The target was the bacterial protein COG2929, possibly a single domain of it.

Target sequence: MKITWSEEKNIELESLRGLNFEMVLAAIDDGKILADEQHPNLKDYGHQRILILNIDGYAVTVPYVINNNEIFLKTMFKDRKIQRRYYGK

Starting nanobody, numbered sequentially along the chain: EVQLVESGGGLVQAGGSLRLSCAASGFTFSRSNMGWYRQAPGKQRVVVASIFSFGTALYANSVKGRFTISRDNAKNTVYLQMNSLKPEDTAVYYCARTRLSPRGPIFSWGQGTQVTVSS

All structures and outcomes below were computed from models of the interface, not measured.

## Variant 1: F54Y+L100I

The binder's Phe54, in CDR2, sat against target Ile28, Ile33, Asp36, Leu51 and Ile71. Leu100, in CDR3, touched target Ile3, Leu25, Ile28 and Asp29. The variant scored far below the starting design, which remained the incumbent. No reliable binding pose emerged. An added hydroxyl or altered branching may have fitted these largely hydrophobic patches poorly.

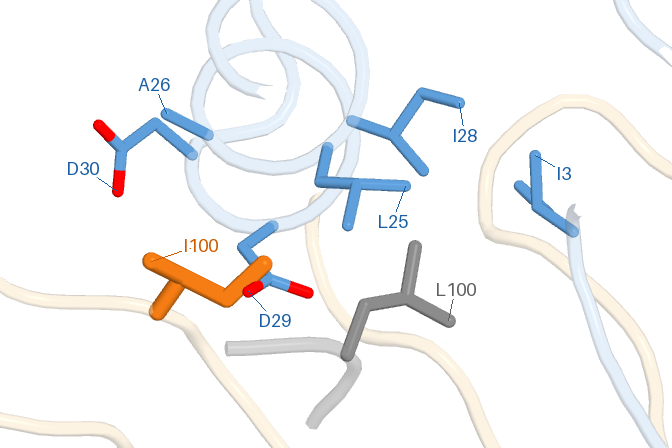
L100I is overlaid on the earlier pose, with the old side chain gray, the new one orange, and target residues including Ile3, Leu25 and Ile28 blue. Dashes in these pictures mark polar contacts in a single prediction; the text goes by what most predictions agree on, which may be fewer bonds.

## Variant 2: L58I

Leu58, in CDR2, contacted target Met1, Asn69 and Glu70. Swapping it for its isomer was expected to reduce affinity. Ile58 traded Met1 for target Ile71, and neighboring contacts shifted. Since the two side chains are similarly hydrophobic, shape was the likely cause: isoleucine branches closer to the backbone.

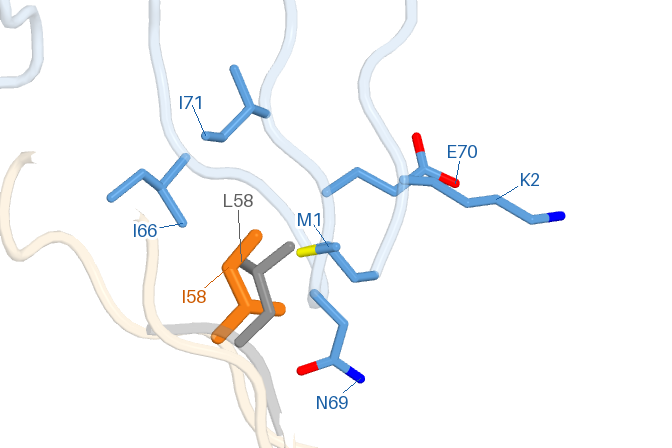
L58I is shown with target Met1, Asn69, Glu70 and Ile71.

## Variant 3: M34V

Met34, in CDR1, had no consistent contact with the target. Valine was predicted to be advantageous, and this variant became the incumbent. Val34 only grazed target Met1, but binder Asn33, Phe52 and Thr98 now met that residue. Binder Val47 lost it, and Ser101 lost a backbone hydrogen bond to target Asp29. The benefit was probably indirect, with a smaller side chain letting the loops settle around Met1.

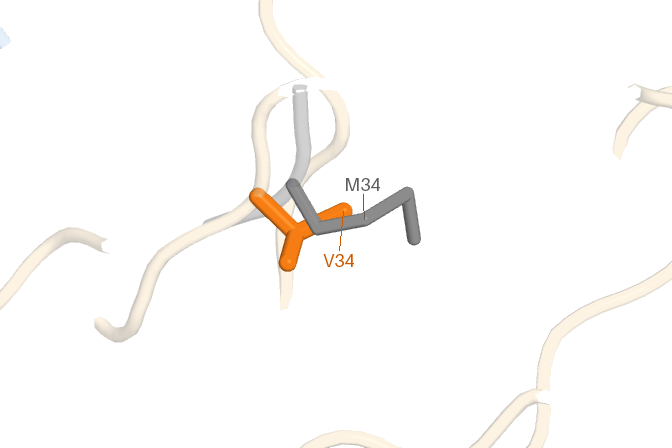
M34V is shown with no target residue near enough to draw.

## Variant 4: L58N

The binder's Leu58 still lay against target Met1, Asn69 and Glu70. Asparagine was predicted to be severely damaging, and the nanobody could no longer be placed with confidence. Asparagine is close to leucine in size but polar, which suggested that this position needed a nonpolar surface.

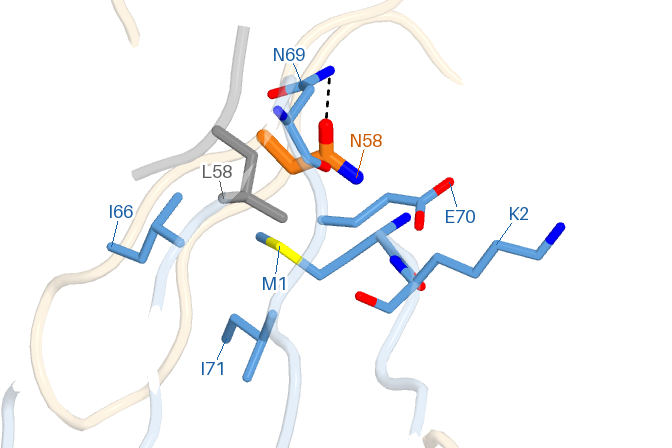
L58N appears beside target Met1, Asn69 and Glu70.

## Variant 5: I51K

Ile51, in CDR2, made only glancing contact with target Met1. Lysine was predicted to be tolerated, but offered no clear gain and was not kept. Lys51 was just as marginal to the interface, which probably explained why the added charge mattered so little.

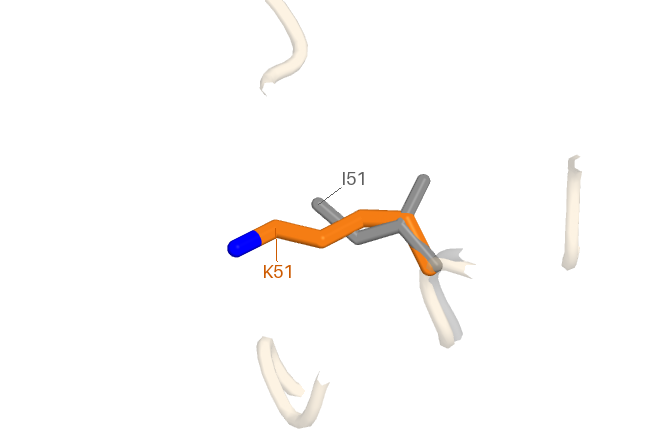
I51K is shown with no target residue within drawing range.

## Variant 6: I51T+F54L

Binder Ile51 brushed target Met1, while Phe54 covered the patch around target Ile28, Ile33, Leu51 and Ile71. The pair scored far below the incumbent and gave no dependable pose. Because position 51 had accepted lysine, losing the broad aromatic ring was the likelier cause, although neither substitution was tested alone.

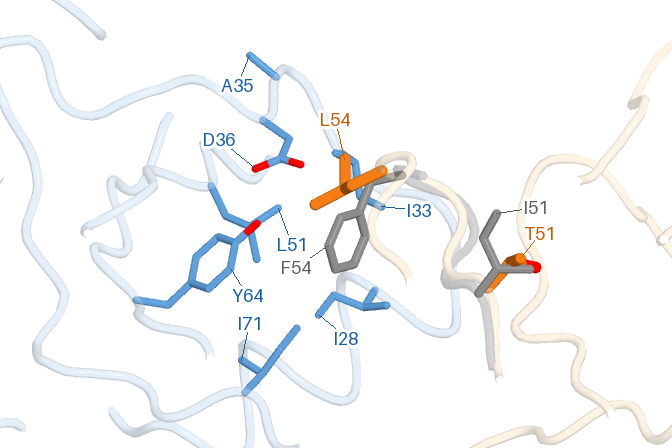
I51T+F54L is overlaid on the earlier pose near target Ile28, Ile33, Leu51 and Ile71.

## Variant 7: L58G

This substitution removed the binder side chain that touched target Met1, Asn69 and Glu70. It was expected to reduce affinity sharply. Gly58 hardly reached Met1 or Asn69, and binder Asn33, Ser50 and Thr98 also lost Met1. Leucine's bulk may therefore have supported the surrounding interface, and glycine may also have loosened the backbone.

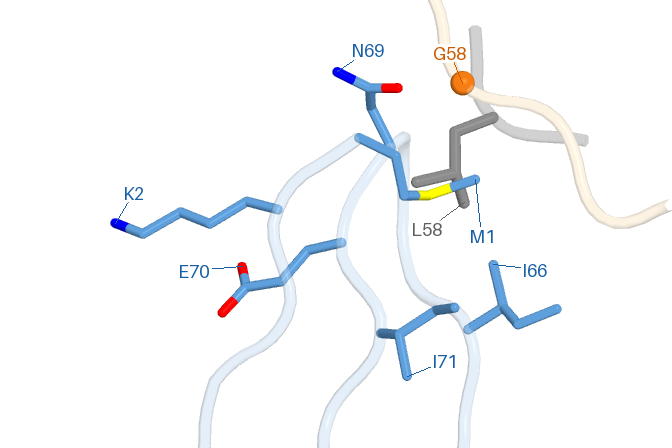
L58G is drawn with target Met1, Asn69 and Glu70.

## Variant 8: V34I+P102N

Binder Val34 skimmed target Met1, and Pro102, in CDR3, rested on target Glu22. The variant scored below the incumbent. Neither new residue held a target contact. Binder Ser101 gained hydrogen bonds to target Asp29, but Arg99 lost its salt bridge to that residue. Removing proline may have relaxed CDR3, or the larger Ile34 may have disturbed the loops.

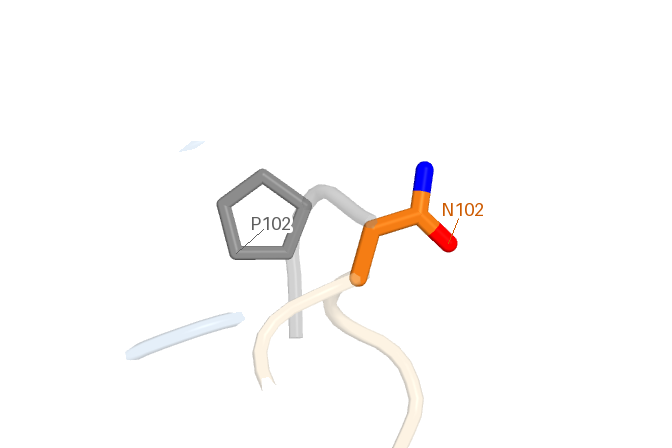
P102N is shown with the old binder overlaid on the new pose and no target residue close enough to draw.

## Variant 9: F54T+T56P

Binder Phe54 occupied its hydrophobic patch, and nearby Thr56 hydrogen-bonded to target Asp36 and Tyr64. Replacing both was predicted to be highly damaging. Without a trustworthy pose, only general chemistry offered a reason: threonine covers much less surface than phenylalanine, while proline lacks the hydroxyl and could have distorted CDR2.

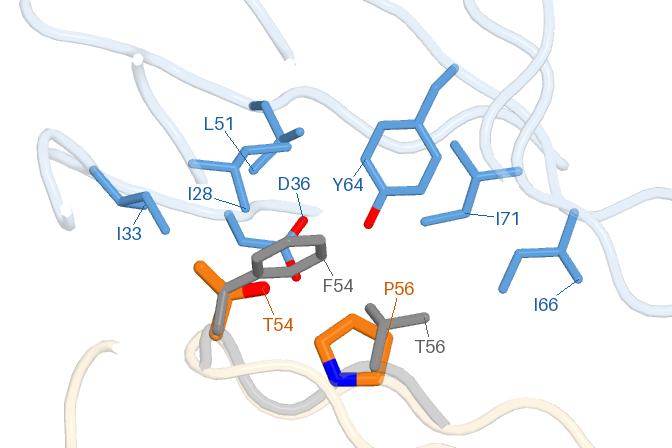
F54T+T56P is overlaid on the earlier pose beside target Ile28, Ile33, Asp36 and Tyr64.

## Variant 10: T56I+F107N

The binder's Thr56 bonded to target Asp36 and Tyr64, whereas Phe107, in CDR3, had no stable target contact. Together the substitutions were expected to enhance affinity, and both were carried forward.

Ile56 gave up the hydrogen bonds and leaned on target Ile66, while Asn107 stayed out of contact. Binder Asn33 and Phe52 picked up target Ile28, although the salt bridge from binder Arg99 to target Asp29 was among the losses. Burying hydrophobic surface may have been worth more than hydrogen bonds that water could also supply, but a contribution from F107N could not be excluded.

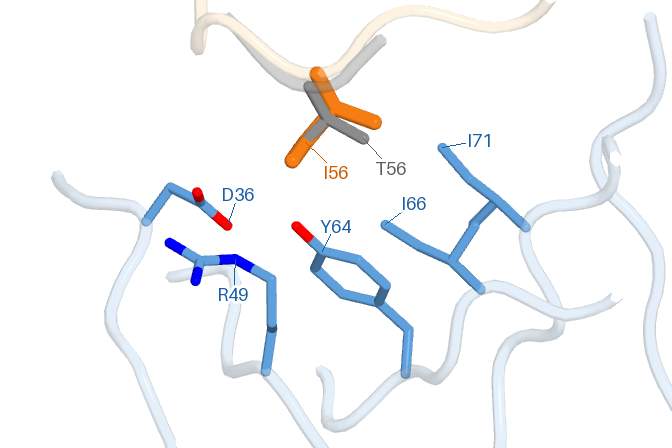
T56I is shown among target Asp36, Arg49, Tyr64, Ile66 and Ile71.

## Variant 11: R31F+F52Y

Arg31, in CDR1, hydrogen-bonded to the backbone of target Asp30 and touched Gly31, close to the like-charged Lys32. Phe52, in CDR2, contacted target Met1, Ile3, Ile28 and Ile71. This variant scored far below the incumbent. Phe31 kept only Gly31, and Tyr52 lost Met1 and Ile28. Any relief of charge repulsion was apparently outweighed by the lost hydrogen bond, a hydroxyl in nonpolar surroundings, or both.

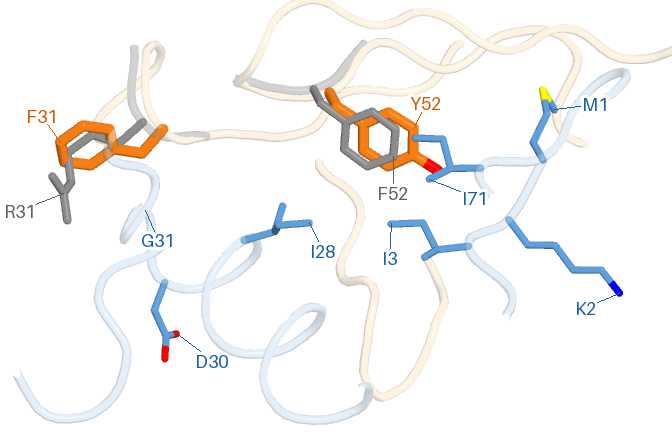
R31F+F52Y is drawn with target Met1, Ile3, Ile28, Asp30, Gly31 and Ile71.

## Variant 12: T98I+I106S

In CDR3, Thr98 touched target Met1, and Ile106 had no lasting target contact. The pair was predicted to be advantageous and became part of the incumbent. Ile98 retained Met1, and Ser106 remained off the interface. Binder Asn33 regained Met1 as Leu58 lost it, and binder Arg99 formed a hydrogen bond to the backbone of target Asp29. Isoleucine plausibly suited the nonpolar methionine better than threonine had, though its effect could not be separated from that of I106S.

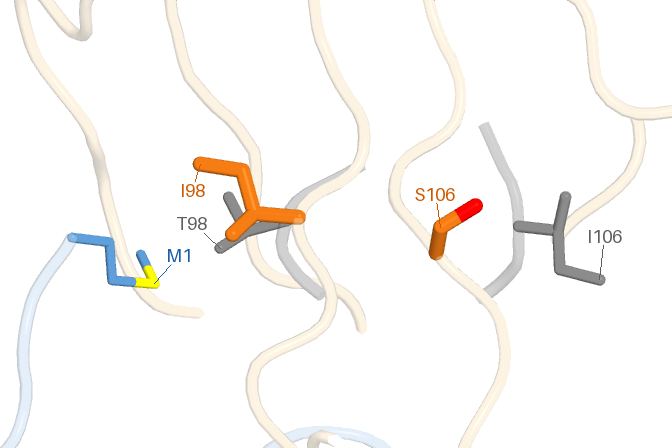
T98I+I106S is shown with target Met1.

## Variant 13: R31S+F54L

Binder Arg31 now touched only target Gly31, while Phe54 still met target Ile28, Ile33, Asp36, Leu51 and Ile71. The substitutions were expected to reduce affinity greatly. Ser31 made only faint contacts, and Leu54 reached just target Ile33 and Ala35. As in variant 6, leucine seemed unable to stand in for the ring, although R31S may have added to the loss.

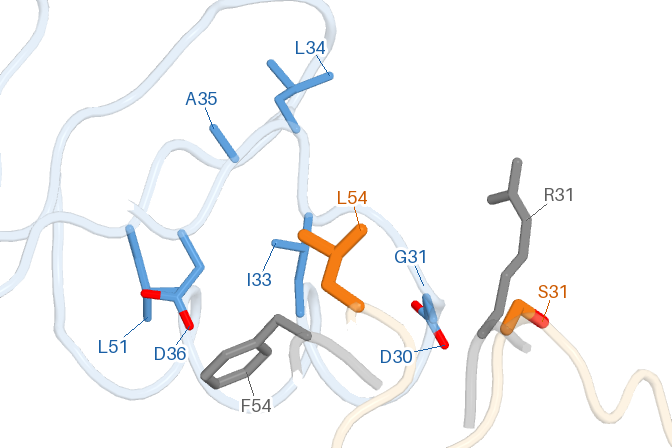
R31S+F54L appears with target Gly31, Ile33, Ala35, Asp36 and Leu51.

## Variant 14: I56L+A57I

The binder's Ile56 lay against target Arg49 and Ile66, and its neighbor Ala57 had no regular target contact. The variant scored below the incumbent. Leu56 kept Ile66 but exchanged Arg49 for target Ile71, while Ile57 found no partner. Binder Asn33 and Leu100 lost target Met1. Other contacts were gained, so the cause was unclear, but a change in CDR2 shape was plausible.

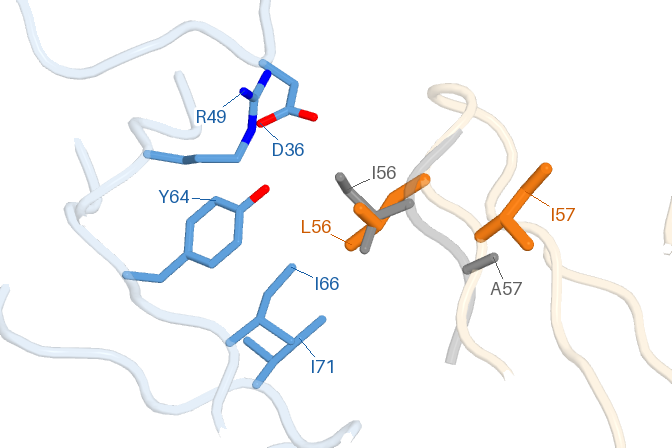
I56L+A57I is drawn near target Arg49, Ile66 and Ile71.

## Variant 15: L100V

Binder Leu100 touched target Met1, Leu25 and Ile28, and its backbone hydrogen-bonded to target Asp29. Valine scored about level with the incumbent and was not adopted. Val100 preserved all those interactions and added target Ile3, so a smaller aliphatic side chain apparently sufficed.

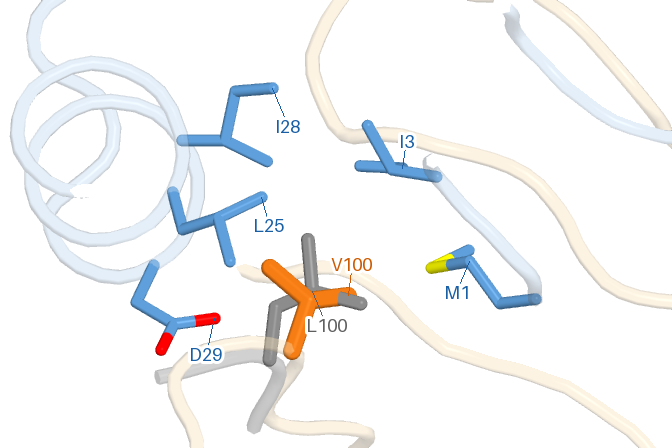
L100V is shown against target Met1, Ile3, Leu25, Ile28 and Asp29.

## Variant 16: R31N+I56T

Binder Arg31 contacted target Gly31, and binder Ile56 contacted target Arg49 and Ile66. This pair, which restored the original threonine, was predicted to be damaging. Asn31 kept Gly31, but Thr56 only brushed its surroundings and did not recover its hydrogen bonds to target Asp36 and Tyr64. That supported a role for isoleucine's packing, again without isolating it.

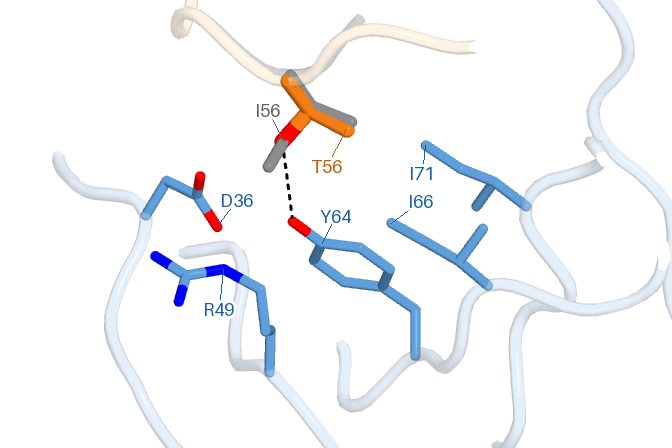
I56T appears among target Asp36, Arg49, Tyr64 and Ile66.

## Variant 17: F52I+F54Y

Binder Phe52 and Phe54 shared target Ile28 and Ile71, the former also reaching Met1 and Ile3, the latter Ile33, Asp36 and Leu51. Changing both was expected to reduce affinity steeply. Ile52 kept only weak contact with Ile28 and Ile71. Tyr54 hydrogen-bonded to target Tyr64 but lost Ile71, and binder Asn33 and Ile98 lost Met1. New hydrogen bonds seemingly could not repay the lost hydrophobic packing.

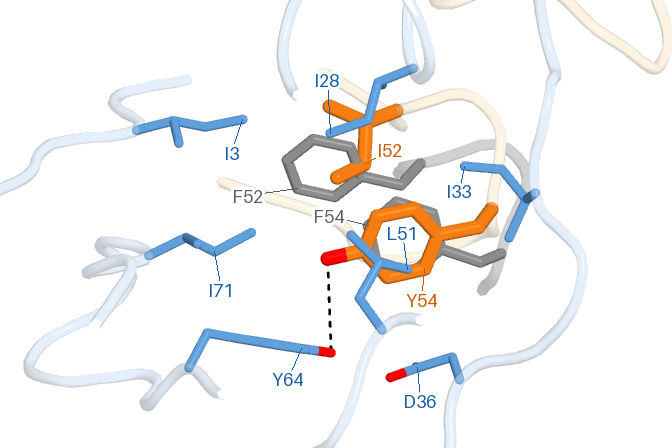
F52I+F54Y is drawn with target Ile3, Ile28, Ile33, Tyr64 and Ile71.

## The resulting design

The best design was variant 12, which carried M34V+T56I+T98I+I106S+F107N. It scored far above the starting nanobody, and its interface was predicted with confidence.

Final sequence: EVQLVESGGGLVQAGGSLRLSCAASGFTFSRSNVGWYRQAPGKQRVVVASIFSFGIALYANSVKGRFTISRDNAKNTVYLQMNSLKPEDTAVYYCARIRLSPRGPSNSWGQGTQVTVSS

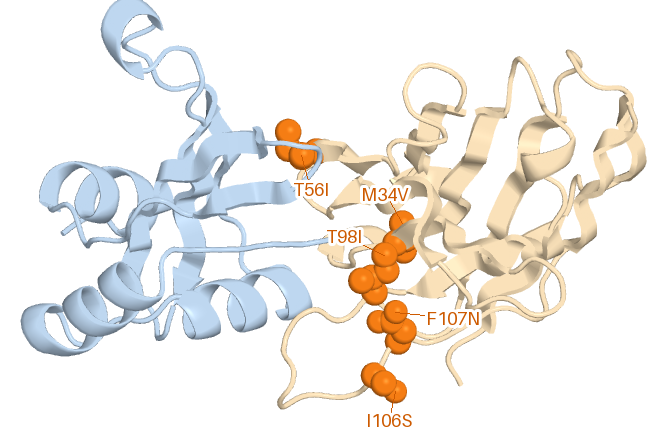
The final complex is shown with the target pale blue, the binder pale orange and the substituted side chains as orange spheres.

The predictions favored phenylalanine at binder positions 52 and 54, covering the hydrophobic surface around target Ile28 and Ile71. Every variant that replaced either ring fared far worse, though each carried a second substitution. Leucine was preferred at position 58 over isoleucine and especially over asparagine or glycine. Valine was favored over methionine at 34, and paired substitutions pointed to isoleucine at 56, against target Ile66, and at 98, against target Met1. Position 100 accepted leucine or valine.

Polar contacts bordered this modelled core: binder Tyr59, Asn61 and Lys64 hydrogen-bonded to target Asn69, CDR3 residues 99 to 101 bonded to target Asp29, and binder Arg99 formed a salt bridge with target Asp30. Overall, the predictions favored close nonpolar packing within that rim, and argued against shrinking the side chains at 52, 54 and 58 or making them more polar, even when a new hydrogen bond was on offer.